The target was a putative DUF4284 family protein from Corynebacterium: MSAHTEPVSIWVGDFASEAELEGYLAIDYSEIHDDDDFLASAFTQDFEIEYYDEDCREAYRAEIGGLSWQELVEPLSYAEYFADQIPDTIDEKTCVIAVYNLAFDGHITHKNGVVFVGCYEYHR

The starting binder was an antibody Fv: VH: QVQLVQSGGEVKKPGASVKVSCKASGYIFLGYTISWVRQAPGQGLEWMGWINPRIGYTNYEQKFQGRVTMTTDTSTGTAYMELRSLTSDDTAVYYCARTFRLGGTSLNRRYFDVWGQGTTVTVSS VL: DIQLTQSPDSLAVSLGERATINCKSSQSYLEDPLILKRIAWYQQKPGQPPKLLIYWGNKLASGVPDRFSGSGSGTDFTLTISSLQAEDVAVYYCQQREVMSYTFGGGTKVDIK

Binder residues carry the prefix H: or L: for the heavy or light chain and are numbered sequentially along each chain; unprefixed residues belong to the target. All structures and changes in binding here were computed from modelled interfaces, and none was measured.

The site consisted largely of target loops. The heavy chain faced the acidic run D53, E54 and D55, along with Y29, L39 and Y51. The light chain met Y60 and P75 through CDR-L1, while L:V99 and L:M100 in CDR-L3 lay against a surface that included C56, S77, Y78, Y100 and Y122. The starting design served as the current lead until a mutant improved on it.

The mutant H:T33V + H:S106V + L:L34Y was predicted to destabilize the complex. H:T33 had hydrogen-bonded to D55, H:S106 had grazed R57, and L:L34 had rested on Y60 and P75. Valine lacks the hydroxyl that bonded to D55, and tyrosine needs more room than leucine. Either could have mattered, but the mutant could not be placed reliably on the target, so the cause stayed open.

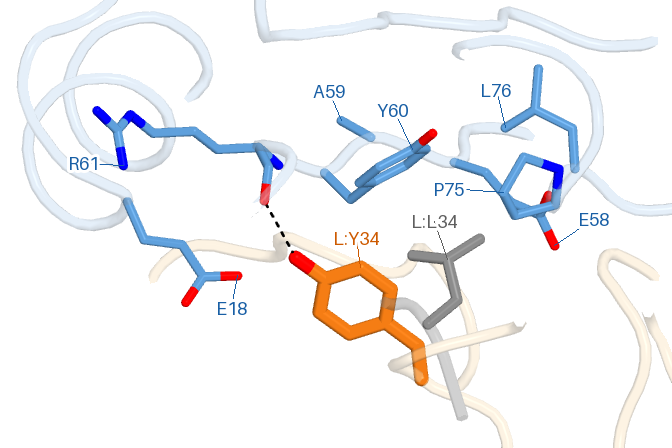
L:L34Y is shown near Y60 and P75, with the old side chain gray, the new one orange and target residues blue. Only one of the repeated predictions is pictured each time, with dashes for its possible hydrogen bonds; the text goes by what most predictions agree on, which may be fewer bonds.

Reduced affinity was also expected for H:L30V + H:N52K + H:L107Y. In the current lead, H:L30 touched D35, H:N52 hydrogen-bonded to Y51 and D53, and H:L107 touched A59. Lysine might seem suited to an acidic surface, but it cannot reproduce the bonding geometry of a short amide. Again there was no trustworthy model of the complex, and no single replacement could be blamed.

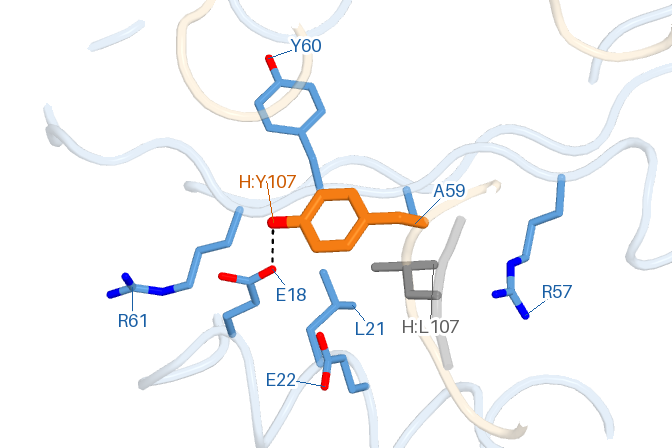
H:L107Y is shown with E18, E22, A59 and Y60.

L:R97V was predicted to stabilize the complex and became the current lead. The arginine had only brushed D55, and valine made no lasting target contact. Elsewhere, H:R110 gained a hydrogen bond to the D55 backbone and the L:V99 backbone gained one to Y78, although packing by H:I28 on S30 and I32 and by H:R110 on E54 was lost. Removing a long, little-used side chain may have let the neighbouring loops settle.

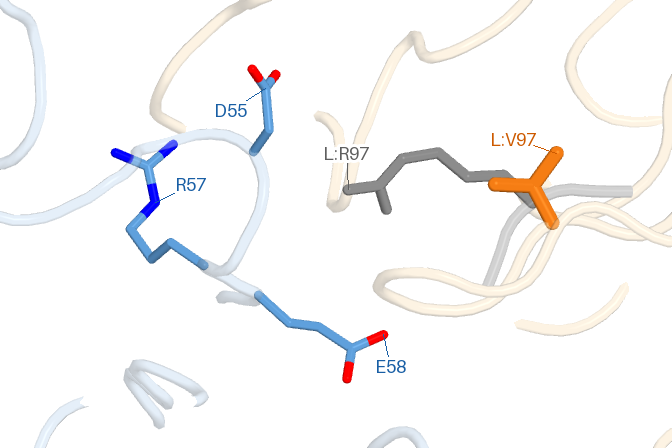
L:R97V is shown beside D55, R57 and E58.

The combination H:I55T + L:R38K + L:K59T was expected to enhance affinity, and all three replacements were carried forward. H:I55 had by now been lying against D53, whereas the smaller, polar threonine lay against Y51. L:K38 kept the arginine's hydrogen bond to the P75 backbone but gave up its salt bridge to E58 and its bond to S77. Position L:59 had no steady contact in either form, while L:Y29 gained packing on E74 and P75. The benefit could not be assigned to any one replacement.

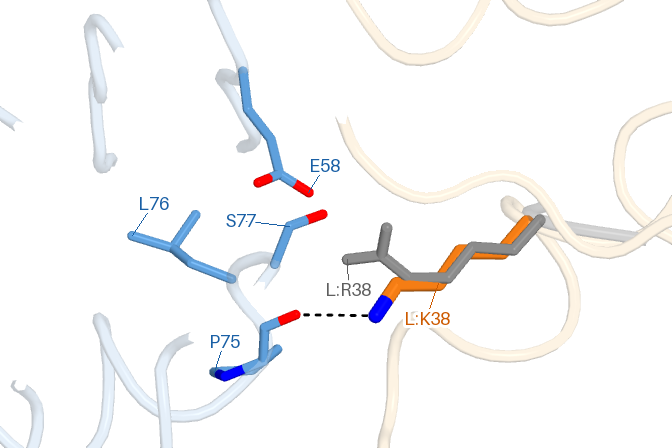
L:R38K is shown with E58, P75, L76 and S77.

With L:Y29V, the prediction was a destabilized complex. The tyrosine had covered E74 and P75, but valine held no steady contact, and L:P33 also left P75. New packing by L:D32 on P75 and L:E98 on S77 apparently did not compensate. Aromatic rings stack well against proline, and valine was probably too short to do the same job.

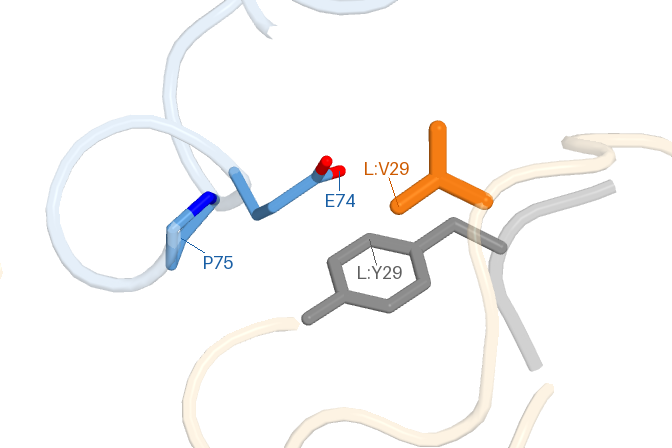
L:Y29V is shown next to E74 and P75.

H:R109N was expected to reduce affinity. In the current lead, this arginine formed a salt bridge with D55 and hydrogen-bonded to the E54 backbone, despite lying near the like-charged R57. Asparagine kept none of these contacts, and H:R101 lost its own salt bridge to D55 and its packing on Y29. A long, positive side chain beside the acidic loop seemed to be worth the repulsion from R57.

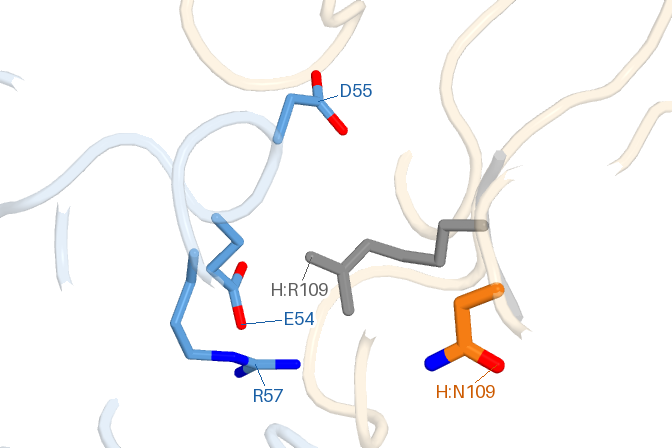
H:R109N is shown with E54, D55 and R57.

H:L107T left predicted affinity about the same and was not kept. Leucine had only skimmed E58, and threonine made similarly faint contact with E18, E58 and A59. Hydrogen bonds from H:N52 to D55 and from the H:G104 backbone to R57 disappeared without an evident cost, so the contacts did not fully explain the result.

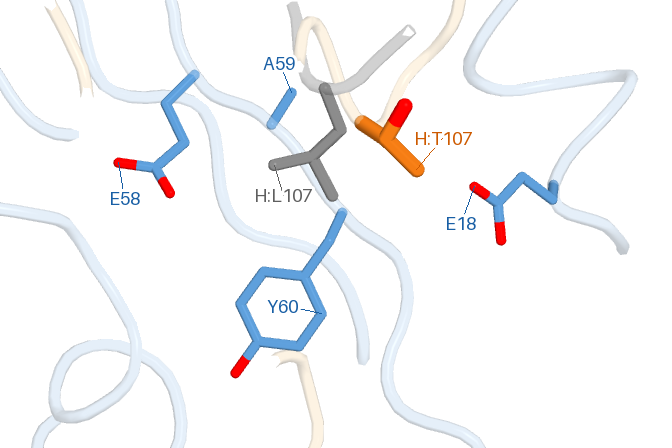
H:L107T is shown among E18, E58, A59 and Y60.

The replacement H:R54Y was predicted to stabilize the complex and joined the current lead. Arginine had simply leaned on L39. Tyrosine packed against Y29 and F38 and hydrogen-bonded to the L39 backbone, while its neighbour H:T55 gained a hydrogen bond and packing with D53. This patch offered aromatic side chains beside an accessible backbone, which plausibly suited a ring tipped with a hydroxyl.

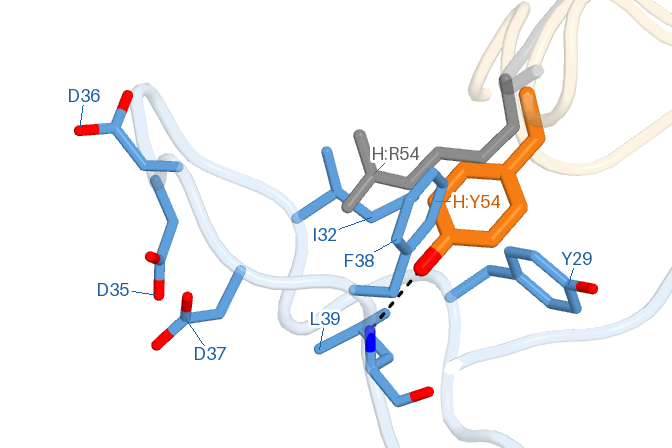
H:R54Y is shown with Y29, D37, F38 and L39.

For H:T99R + L:P33A + L:M100F, affinity was expected to be essentially unchanged, and the current lead stayed. H:R99 made a salt bridge to D55 where threonine had had no steady contact, but L:A33 lost the proline's packing on P75. L:F100 retained the methionine's contacts with C56, Y100, Y122 and R124, dropping the N101 contact and a backbone hydrogen bond to R124. Gains and losses may have cancelled, though this mutant alone could not separate them.

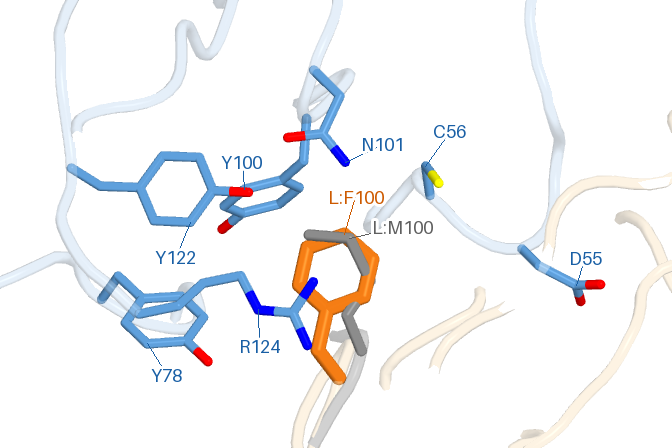
L:M100F is shown against C56, Y100, Y122 and R124.

H:Y54M + H:G104E + L:E98N was predicted to destabilize the complex severely. Methionine touched I32 and L39 but lacked the tyrosine's aromatic contacts and its bond to the L39 backbone, and H:T55 let go of D53. H:E104 brought a negative charge close to E22, which the glycine had grazed, and made only faint contact with R57. L:N98 rested on S77 without the glutamate's hydrogen bond. Each replacement offered a possible reason for the loss.

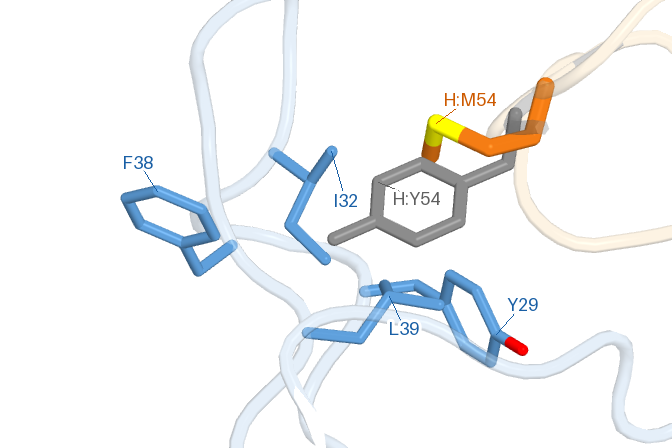
H:Y54M is shown with Y29, I32, F38 and L39.

L:E31N was expected to reduce affinity. Neither side chain held a steady contact with the target, but nearby L:Y29 lost its packing on P75. The glutamate may have helped to shape CDR-L1, although the contacts gave no firm explanation.

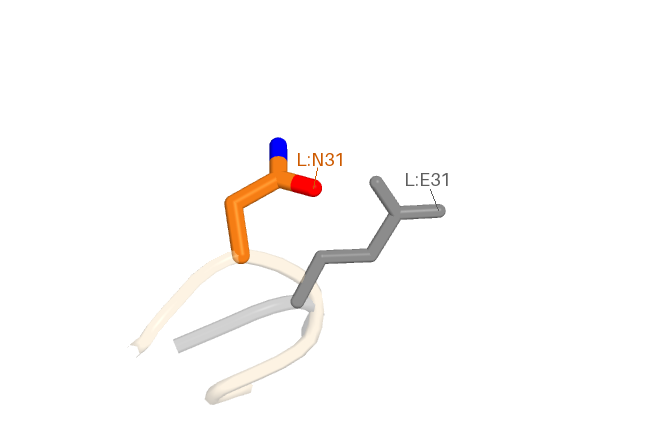
L:E31N is shown with no target residue near enough to be drawn.

A destabilized complex was likewise predicted for L:V99L. Leucine still met C56, E58, S77 and Y100, but the hydrogen bonds from the valine's backbone to S77 and Y78 were gone. L:E98 also lost its bond to S77, and L:M100 its packing on Y100. The longer side chain probably pushed CDR-L3 out of position, an example of how a conservative replacement can disturb a close backbone fit.

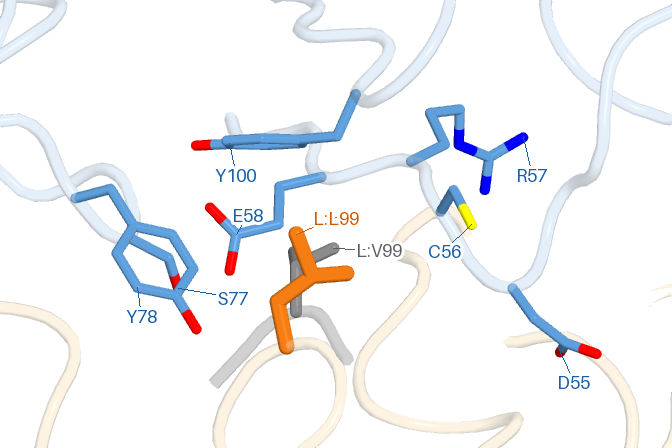
L:V99L is shown amid C56, E58, S77, Y78 and Y100.

On its own, L:M100F was expected to enhance affinity, and it was carried forward. Phenylalanine again packed on C56, Y100, Y122 and R124, giving up the methionine's N101 contact and backbone bond to R124. Next door, L:V99 gained a backbone hydrogen bond to E58 and exchanged its bond to Y78 for packing. A rigid ring may have fitted this tyrosine-lined surface better than a flexible chain. The result also suggested that H:T99R, L:P33A or both had offset the benefit earlier.

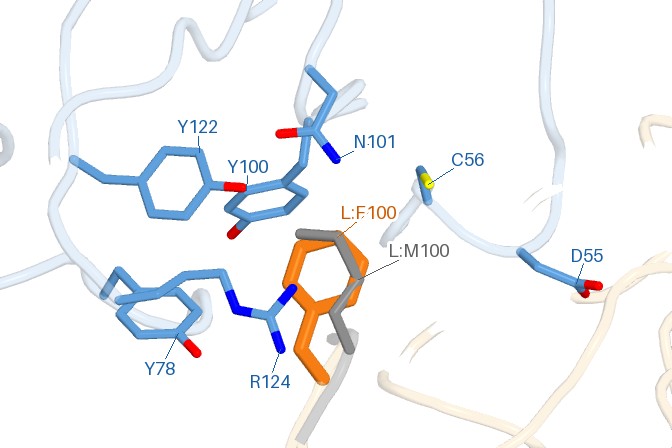
L:M100F is shown with C56, Y78, Y100, N101, Y122 and R124.

H:Y54K was predicted to destabilize the complex greatly. The tyrosine had been lying against Y29, F38 and L39 and bonding to the L39 backbone. Lysine instead reached the D37 backbone and Y51, while H:N52 lost its hold on D55. Positive charge appeared to be a poor substitute for the ring, even with acidic residues nearby.

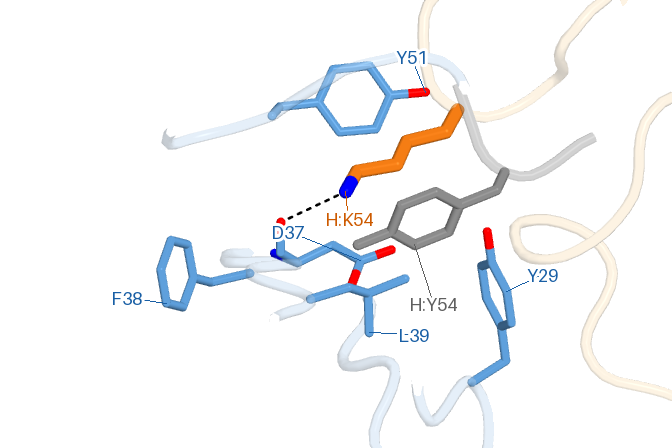
H:Y54K is shown with Y29, D37, F38, L39 and Y51.

A large reduction in affinity was expected from H:Y54L as well. Leucine preserved packing on Y29 and L39 but lost F38 and the hydrogen bond to the L39 backbone. Hydrophobicity alone therefore seemed insufficient, although these mutants did not separate the value of the ring from that of its hydroxyl.

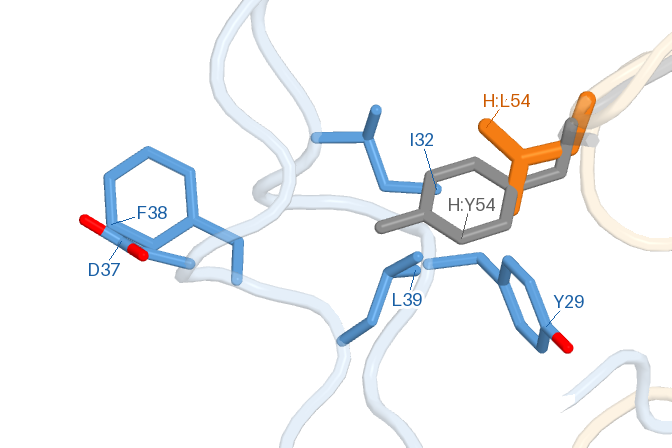
H:Y54L is shown beside Y29, I32, F38 and L39.

H:I28E made little difference to predicted affinity and was not adopted. Isoleucine had touched Y29 and S30, and glutamate touched only S30. Tolerance of so different a side chain suggested that this position contributed little.

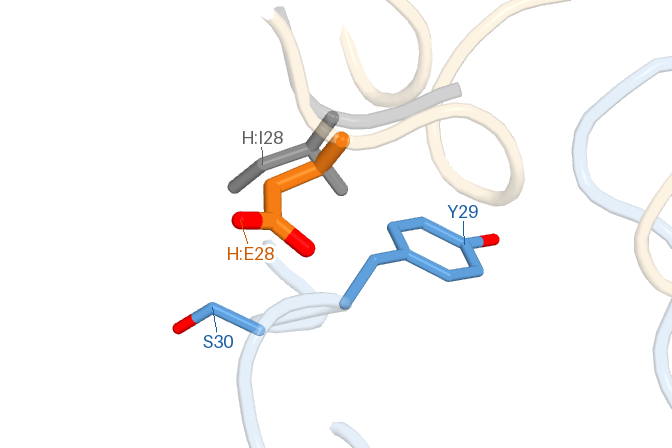
H:I28E is shown next to Y29 and S30.

With H:L107V, the complex was predicted to be about as stable as before, and the current lead stayed. The leucine had by this stage been packing on Y60 and P75, with its backbone hydrogen-bonded to that of A59. Valine kept only the Y60 contact, and H:Y54 lost its packing on F38. The contacts did not explain why this cost so little, but the outcome agreed with the earlier tolerance of threonine.

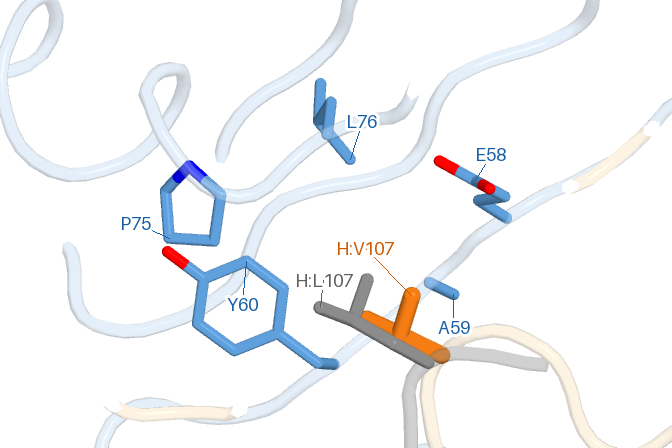
H:L107V is shown with A59, Y60 and P75.

The best design overall carried H:R54Y + H:I55T + L:R38K + L:K59T + L:R97V + L:M100F. Together these replacements were expected to enhance affinity greatly over the start, and the interface was modelled with confidence.

Its sequence was: VH: QVQLVQSGGEVKKPGASVKVSCKASGYIFLGYTISWVRQAPGQGLEWMGWINPYTGYTNYEQKFQGRVTMTTDTSTGTAYMELRSLTSDDTAVYYCARTFRLGGTSLNRRYFDVWGQGTTVTVSS VL: DIQLTQSPDSLAVSLGERATINCKSSQSYLEDPLILKKIAWYQQKPGQPPKLLIYWGNTLASGVPDRFSGSGSGTDFTLTISSLQAEDVAVYYCQQVEVFSYTFGGGTKVDIK

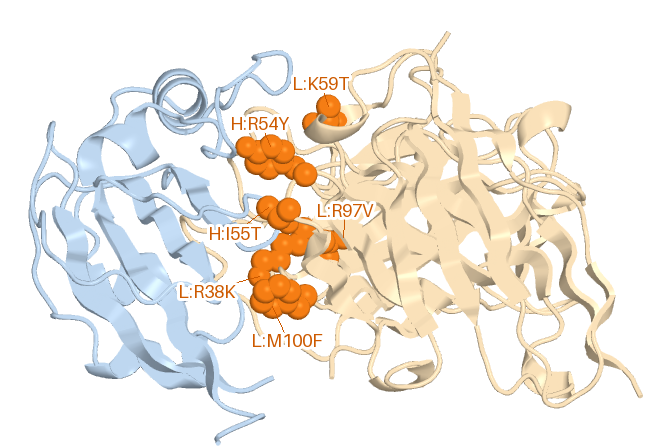
The whole final complex is shown with the target pale blue, the binder pale orange and the side chains that differ from the start as orange spheres.

Against this target, the predictions favored aromatic side chains at two patches: tyrosine at H:54, against Y29, F38 and L39, and phenylalanine at L:100, against C56, Y100, Y122 and R124. They preferred a compact valine at L:99, whose backbone bonded to E58 and S77, and valine over arginine at L:97. Around the acidic loop, the favored design offered short hydrogen-bonding groups at H:T33, H:N52 and H:T55, with arginines retained at H:109 and H:110. Near P75 it used L:L34 and L:K38, and the predictions supported keeping L:Y29 and L:E31 in the same loop.

Positions H:28 and H:107 tolerated the single replacements tried. The changes to avoid, by these predictions, were lysine or leucine at H:54 above all, followed by leucine at L:99, valine at L:29, and asparagine at H:109 or L:31.